The binder covers a mostly helical face of the target, a transcriptional regulator with an XRE-family helix-turn-helix domain from the Rhizobium/Agrobacterium group. Alanines and glycines leave the backbone exposed across the middle of this surface, with aliphatic side chains and a glutamate alongside.

The target sequence is: MAQNYPLERPAFPVEETTSNPVSLHPVDQEVGKRIRVRRQQLRISQAALGAGVGVSFQQIQKYERGANRVSSSVLYEIAAVLDVPMAYFFETLSKPGCGSGAALSRKAEIREEFIATDEGQRLVDTFMTIPKKMRPKFISLLATFSSAND

The starting binder is an antibody Fv: VH: QVQLQQSGPRLVRPSQTLSLTCAISGDSVSNTYVFWSWIRQSPSRGLEWLGRTYSRDGWNNDYAVSVKSRITVNPDTSRNQFTLQLNSVTPEDTALYYCARGDRGRGRIILPFDYWGQGTLVTVSS VL: QSALTQPASVSGSPGQSITISCTGTSSVVTDLRYLSWYQQHPDKAPKVLLYEVSKRPSGVSSRFSGSKSGNTASLTISGLQAEDQADYHCSSLTNSGSFVFGGGTKLTVL

Backbone model:
């Protein structure tokens, strides 16, 4: 059972140092490292990556060192240039935990599991053939079968 | 249709500041998928890229090393234009000056100079 | 001093194919991924012919093609025509993120 602070650290450490003009967050360092590794695999120069995403090569250098945060829109375009999914940059990091959201996450999982089944897909496909005006009536009919006491 | 229209004086005395303006129609100077350059051409040096400005997480500039200490390229979003300011000019700055748009696409396509202004011949002499 | 080297001039007869080279130095331009080619007629602004080495914008004749090998890019003009007589420039990113142009090549159609 998750507690407040002492039971589990966040997925990324809280910054503990003060003082110099650049603070290196471990998540930003890992994202930067992942950018550098993939860029080098593709033999793309820092200047070429910067030109592709609309930033200077000096900014790319700072991203790769973790000295600057990468905005989500820039990282999205970096992912496109580097031909990786967005998740690539975070694959080596712990996933964040969340205590109070677990019930909603499980409900979403149950719906996703059902939709993946043959029954779920057939239900959705059939429902979508129903004229839009009739769909509320069909939903009301299903509610009748499920009984209001449940 | 993108069009670039240049304006500015054609004669500048040595040690003064050269200032040119490039007005943009058919696009926005704030377009995050493009960049705006100044290029000059002279018989002795051919085409020479001077610098650019672009909007991406704020305004940014890149300048050629040869002019970096003297050049400023500024956007003007209210007039939809961008300017060249080159300080302390000498006769070697005499050239035909062009503005140009570059199109980086959305992450993988770079067409550095797809639209050009008409050119402005600037003479630096006393 | 250009970081891209082009021949000063080339010539050819109508109907022939010609090739113009553009070579980057190993210390300044080592990645020709975004190399582009421009045609310039007298008293006109340059016009883009190719970008990303070999891609043609809409409206550019298929007689213009591009390739690269190592740190040298080539523009090939097939079926040479009188109107192809012009100056041809290459341009590329440098390793430091600037753009540079080659010295230009004057094509004479004989």
């Amino acid at each position: 059972m998750a507690q407040n602070y002492p039971l589990e650290r966040p997925a990324f450490p809280v910054e503990e140092t003060t003082s110099n003009p650049v603070s290196l967050h471990p998540v930003d360092q890992e994202v930067g490292k992942r950018i550098r590794v993939r860029r080098q695999q593709l033999r793309i120069s820092q200047a070429a990556l910067g030109a592709g995403v609309g930033v200077s090569f000096q900014q790319i250098q700072k991203y790769e060192r973790g000295a600057n945060r990468v905005s989500s829109s820039v990282l999205y375009e970096i992912a496109a240039v580097l031909d990786v999914p967005m998740a690539y940059f975070f694959e080596t990091l712990s996933k964040p935990g969340c205590g109070s959201g677990a019930a909603l996450s499980r409900k979403a999982e149950i719906r996703e599991e059902f939709i993946a089944t043959d029954e779920g897909q057939r239900l959705v496909d059939t429902f979508m053939t129903i004229p839009k005006k009739m769909r509320p009536k069909f939903i009301s009919l299903l509610a009748t079968f499920s009984s209001a006491n449940d | 249709q993108v069009q670039l229209q240049q304006s500015g004086p054609r004669l500048v005395r040595p040690s003064q500041t050269l200032s040119l303006t490039c007005a943009i129609s058919g696009d926005s100077v704030s377009n995050t998928y493009v960049f705006w350059s100044w290029i000059r051409q002279s018989p002795s040096r051919g085409l020479e890229w001077l610098g650019r400005t672009y909007s991406r997480d704020g305004w940014n500039n890149d300048y050629a090393v040869s002019v970096k200490s003297r050049i400023t390229v500024n956007p003007d979003t209210s007039r939809n234009q961008f300017t060249l300011q080159l300080n302390s000019v000498t006769p070697e700055d005499t050239a035909l000056y062009y503005c140009a748009r570059g199109d980086r696409g959305r992450g993988r396509i770079i067409l550095p100079f797809d639209y050009w202004g008409q050119g402005t011949l600037v003479t630096v002499s006393s | 001093q250009s970081a891209l080297t082009q021949p000063a001039s080339v010539s050819g007869s109508p109907g022939q194919s010609i090739t113009i080279s553009c070579t980057g130095t190993s210390s300044v331009v080592t990645d020709l991924r975004y190399l582009s080619w421009y045609q310039q007629h007298p008293d006109k602004a340059p016009k883009v012919l190719l970008y990303e080495v070999s891609k043609r914008p809409s409206g550019v004749s298929s007689r213009f093609s591009g390739s690269k090998s190592g740190n040298t890019a080539s523009l090939t003009i097939s079926g040479l025509q009188a109107e192809d007589q012009a100056d041809y420039h290459c341009s590329s990113l440098t390793n430091s993120g600037s753009f540079v142009f080659g010295g230009g090549t004057k094509l004479t159609v004989l």

Structures and outcomes here are all computed predictions, and no binding has been measured. Numbering runs sequentially along each chain, not by an antibody scheme.

At the start, VH Arg56 and VH Arg104 form salt bridges with target Glu77. VH Tyr54 lies over target Gly54, VH Ile110 over Ala51 and Gly52, and VL Tyr34 against Ala48. Each variant is made from the best design so far, called the template.

## VH N60D

VH Asn60, in CDR-H2, has no stable contact with the target. The binder is modified through N60D, and its predicted affinity rises, so this variant becomes the template.

Asp60 makes no lasting contact either, but VH Arg56 gains a hydrogen bond to the side chain of target Ser73. The new charge may help position CDR-H2, which would be an indirect effect.

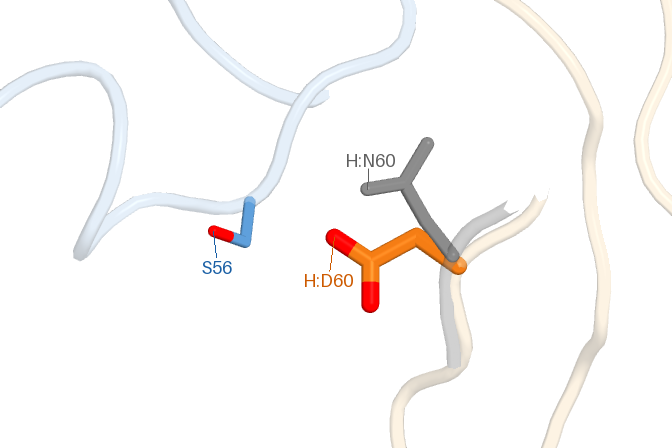
VH N60D is shown with the old side chain in gray, the new one in orange and target Ser56 in blue. These views use one predicted model apiece and draw its polar contacts as dashes; the text follows the consensus of the predictions, so the two can differ.

## VH G107K

VH Gly107, in CDR-H3, makes a main-chain hydrogen bond with the backbone of target Gly52. Once G107K is made, the modelled interaction is undermined.

The lysine finds no steady partner, and the Gly52 bond is lost, as is the bond from VH Arg56 to the target Ser73 side chain. Glycine probably permits a close approach or a loop shape that a large side chain disturbs. The template keeps it.

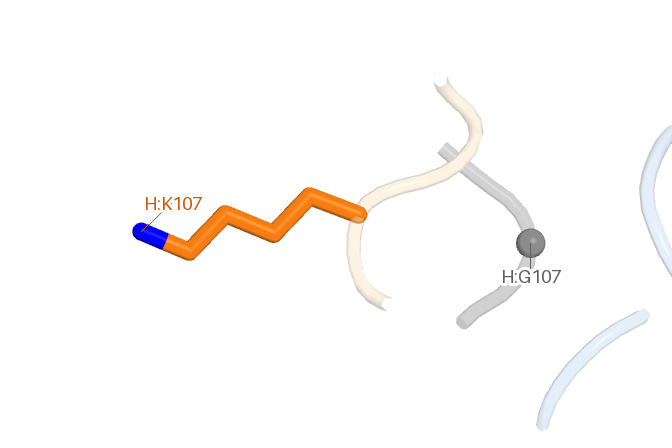
VH G107K is shown with the old binder laid onto the new pose and no target residue near enough to draw.

## VL D31N

In the template, VL Asp31 of CDR-L1 only grazes target Arg43, Ile44, Ser45 and Ala48. D31N keeps its size and removes its charge. Against the target, this is a predicted regression from the template.

The variant has no reliable pose from which to read contacts. The carboxylate may matter more than its light touch suggests, perhaps through attraction to target Arg43.

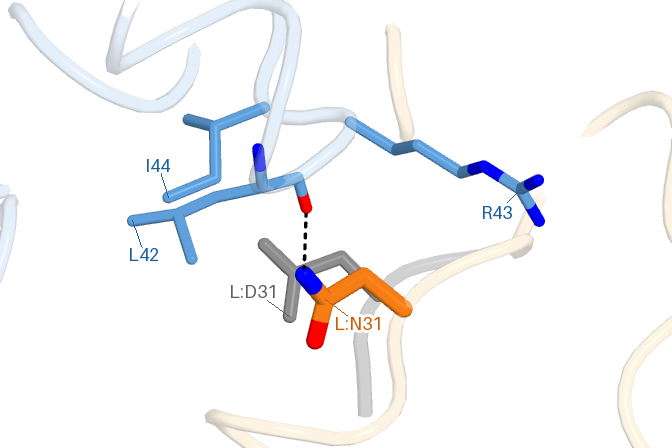
VL D31N is shown near target Leu42, Arg43 and Ile44, with the old binder overlaid on the new pose.

## VL D31E

D31E keeps the charge of VL Asp31 and extends it by a methylene, beside the same lightly touched target residues. With the binder modified this way, predicted affinity falls.

Glu31 hydrogen-bonds to both the backbone and side chain of target Ser45, while VH Arg56 loses its bond to the Ser73 side chain. The longer reach may buy local bonds at the expense of fit elsewhere. Charge alone seems insufficient, and Asp31 stays.

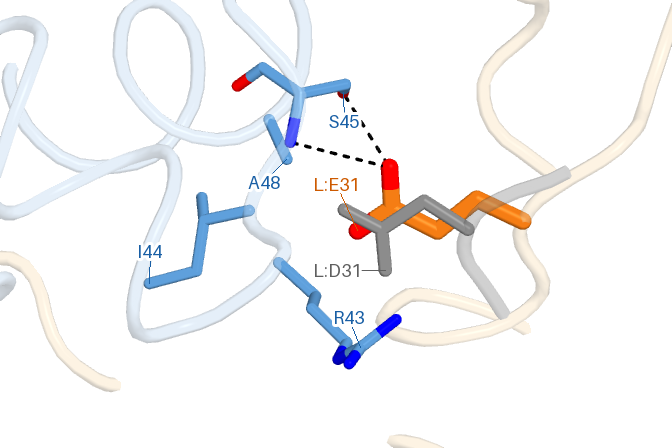
VL D31E is shown with target Arg43, Ile44, Ser45 and Ala48.

## VH R108M

VH Arg108, in CDR-H3, just brushes target Ala80 in the template. Once R108M is made, the predicted interaction is preserved at about the same level.

Methionine makes no persistent contact, and the arginine's charge apparently contributes little here. The change is not carried forward.

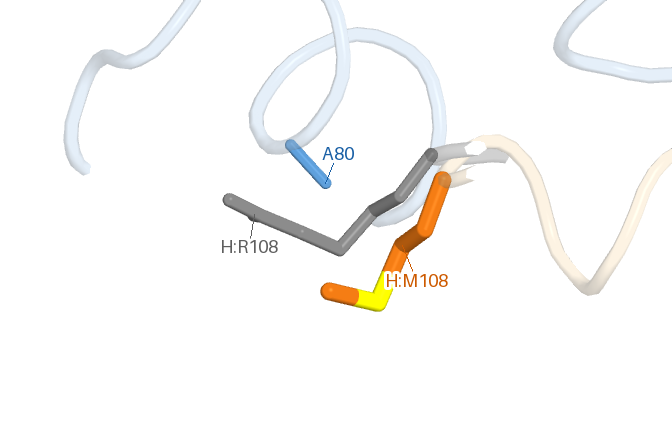
VH R108M is shown beside target Ala80.

## VH R56L

VH Arg56, in CDR-H2, hydrogen-bonds to the backbone and side chain of target Ser73, rests on Val74 and pairs with Glu77. R56L substitutes a branched hydrocarbon. The computed result is a large regression from the template.

The binder can no longer be placed with confidence. Leucine could in principle pack against target Val74, but it can supply neither the hydrogen bonds nor the salt bridge, which likely explains the loss.

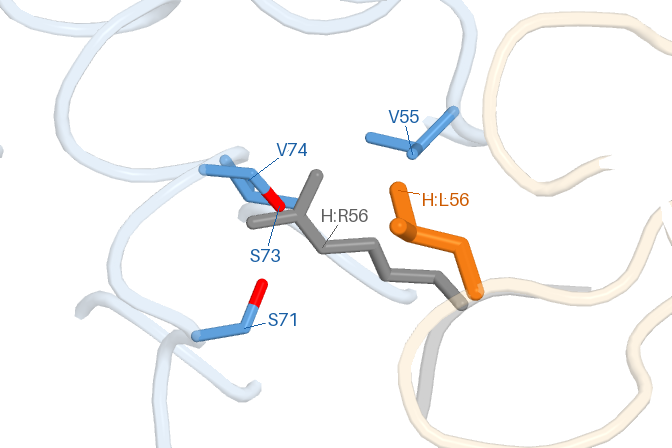
VH R56L is shown with target Val55, Ser71, Ser73 and Val74, the old binder superposed on the new pose.

## VL D31Q

Back at VL Asp31, with its glancing contacts around target Arg43 to Ser45 and Ala48, D31Q both lengthens and neutralizes the side chain. Through this change, expected affinity falls sharply.

The pose is uncertain. Since extra length and lost charge each hurt separately, and together hurt more, the position seems to prefer a short acid. The template retains aspartate.

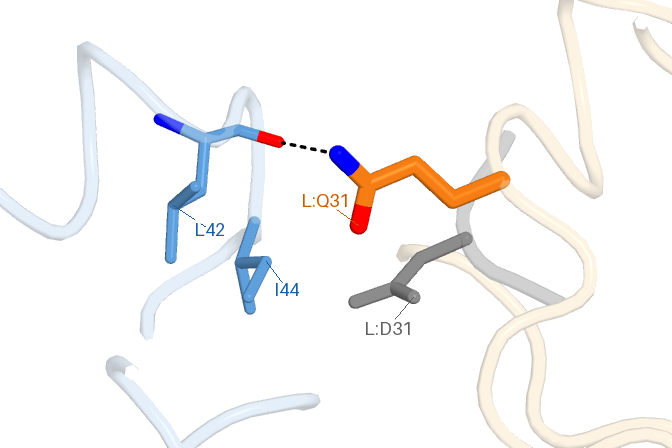
VL D31Q is shown near target Leu42 and Ile44, with the old binder laid onto the new pose.

## VH R56N

R56N puts a small polar amide where VH Arg56 reaches target Ser73, Val74 and Glu77. Once it is made, the modelled interaction is severely undermined.

No dependable pose emerges. Asparagine can donate hydrogen bonds, but it is uncharged and probably too short to span these partners.

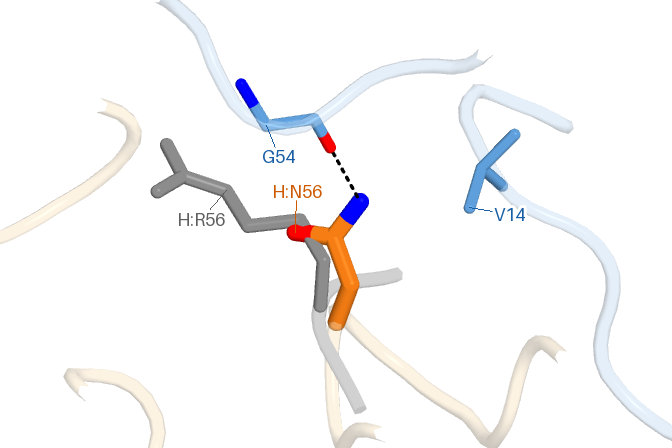
VH R56N is shown with target Val14 and Gly54, the old binder overlaid on the new pose.

## VH R56M

R56M offers a long, flexible, neutral side chain in place of the VH arginine that lies along target Val74 and bonds to Ser73 and Glu77. The prediction is a steep step down from the template.

Again the binder has no well-defined placement. Alongside leucine and asparagine, this suggests that the site needs reach, hydrogen-bond donors and positive charge together. Arg56 remains.

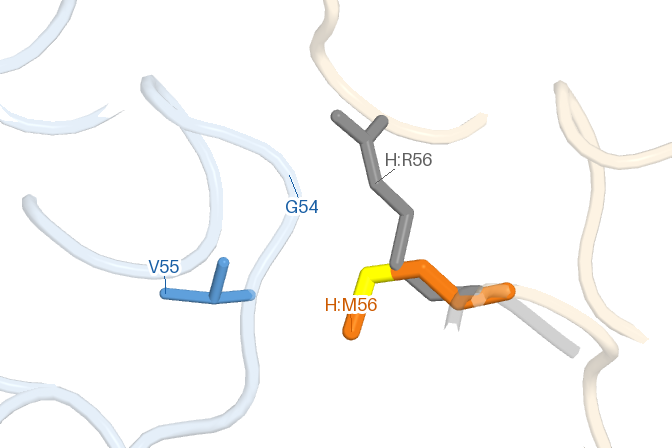
VH R56M is shown with target Gly54 and Val55, the old binder superposed on the new pose.

## VL L93P

VL Leu93, in CDR-L3, sits against target Ala47 and Ala48. The binder is altered through L93P, and its predicted affinity drops far below the template's.

The pose is too uncertain to interpret. Proline would offer less cover for the alanine methyl groups, and it may also distort the loop by restricting the backbone and removing an amide hydrogen. This variant cannot separate those effects, and leucine is kept.

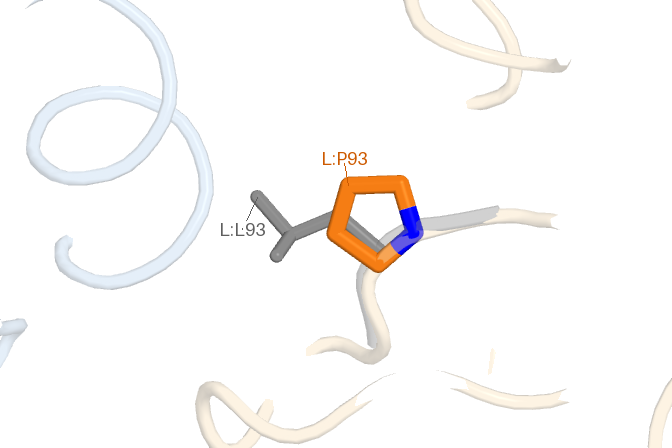
VL L93P is shown with the old binder laid onto the new pose and no target residue within drawing range.

## VH G107Y

G107Y places an aromatic ring on VH Gly107, whose backbone bonds to that of target Gly52. Once the change is made, the computed interaction weakens.

Tyr107 packs against target Ala80, while VH Arg108 gains contact with Val81 and VH Arg56 with Gly54. However, the Gly52 bond and Arg56's bond to the Ser73 side chain both disappear, just as with lysine. The added packing apparently does not repay those losses, so glycine stays.

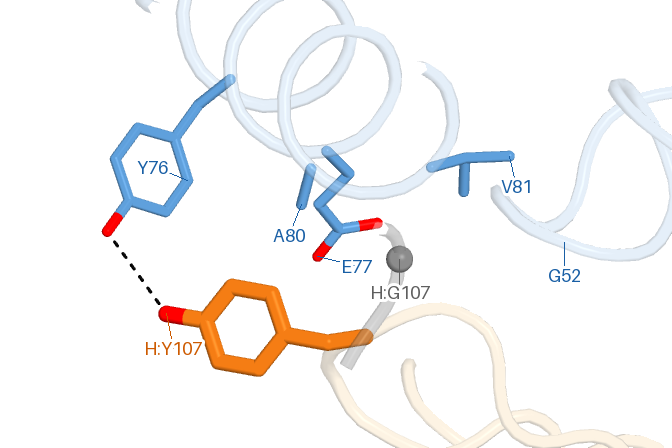
VH G107Y is shown with target Gly52, Tyr76, Glu77, Ala80 and Val81.

## VH R104E

VH Arg104, in CDR-H3, hydrogen-bonds to the backbone of target Gly52, lies across Val53 and Gly54, and forms a salt bridge with Glu77. R104E reverses its charge. The variant is a major predicted regression and is set aside.

It yields no trustworthy pose. A glutamate would be expected to repel target Glu77, and it cannot donate a hydrogen bond to a backbone carbonyl.

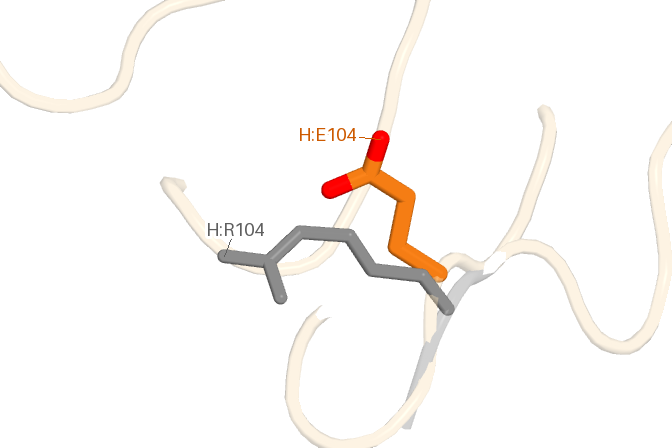
VH R104E is shown with the old binder overlaid on the new pose and no target residue close enough to appear.

## VL Y34D

VL Tyr34, in CDR-L1, leans on target Ala48. Modifying the binder through Y34D lowers its predicted affinity.

Asp34 holds no stable contact, and VH Ile110 loses its packing against target Gly52. A short, charged group is probably poor cover for this nonpolar patch, and the template keeps tyrosine.

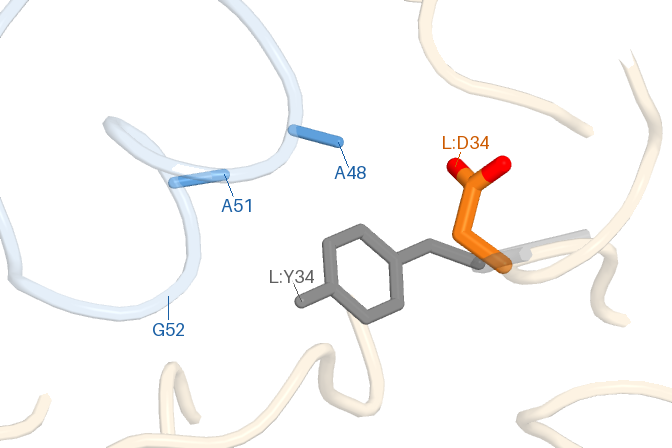
VL Y34D is shown with target Ala48, Ala51 and Gly52.

## VH P112V

VH Pro112, in CDR-H3, has no sustained contact with the target. Once P112V is made, the predicted interaction is greatly strengthened, and the variant becomes the template.

Val112 does not engage the target either, but the pose shifts. VH Ile109 now packs against target Ala48 and Gly52, VH Ile110 leaves Ala51 and Gly52, and VH Arg56 adds packing against Glu77. Releasing proline's backbone constraint plausibly lets the loop present its hydrophobic residues in a better-fitting arrangement.

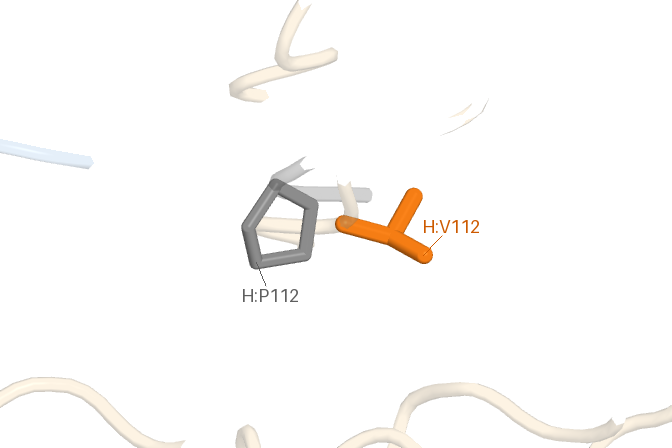
VH P112V is shown with no target residue near enough to draw.

## The resulting design

The best design overall carries VH N60D and VH P112V: VH: QVQLQQSGPRLVRPSQTLSLTCAISGDSVSNTYVFWSWIRQSPSRGLEWLGRTYSRDGWDNDYAVSVKSRITVNPDTSRNQFTLQLNSVTPEDTALYYCARGDRGRGRIILVFDYWGQGTLVTVSS VL: QSALTQPASVSGSPGQSITISCTGTSSVVTDLRYLSWYQQHPDKAPKVLLYEVSKRPSGVSSRFSGSKSGNTASLTISGLQAEDQADYHCSSLTNSGSFVFGGGTKLTVL

It is predicted to bind far better than the starting Fv, and its interface is modelled with confidence.

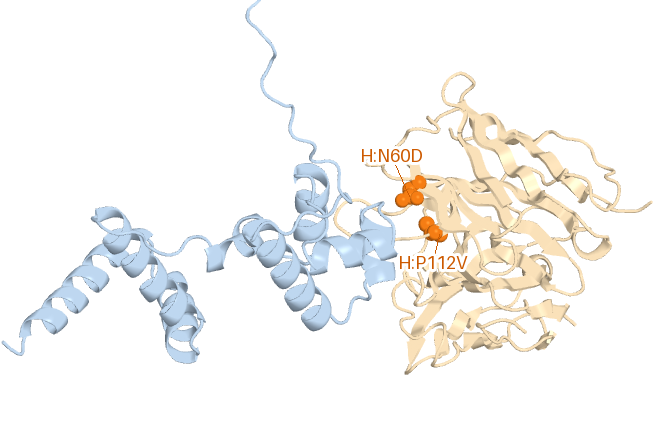
The whole final complex is shown with the target in pale blue, the binder in pale orange and the side chains that differ from the start as orange spheres.

## What this surface asks of a binder

The predictions favor arginines at VH 56 and 104, converging on target Glu77 while bonding to nearby backbone. Over the small residues of the central patch they favor aliphatic and aromatic cover. VH Ile109 spans target Ile44, Ala48, Gly52 and Val81, VH Leu111 meets Ala51, and VH Tyr54 covers Gly54 and Val55, though no variant tests these binder positions directly. VL Tyr34 and Leu93 complete the cover around target Ala48.

In support, the models prefer glycine at VH 107, aspartate at VL 31 and VH 60, and valine over proline at VH 112, so positions with little or no contact deserve attention too. VH 108 tolerates methionine.

The predictions argue against replacing either anchoring arginine, adding bulk at VH 107, lengthening or neutralizing VL 31, and putting aspartate at VL 34 or proline at VL 93. They also disfavor new local contacts that come at the cost of the existing hydrogen bonds to target Gly52 and Ser73.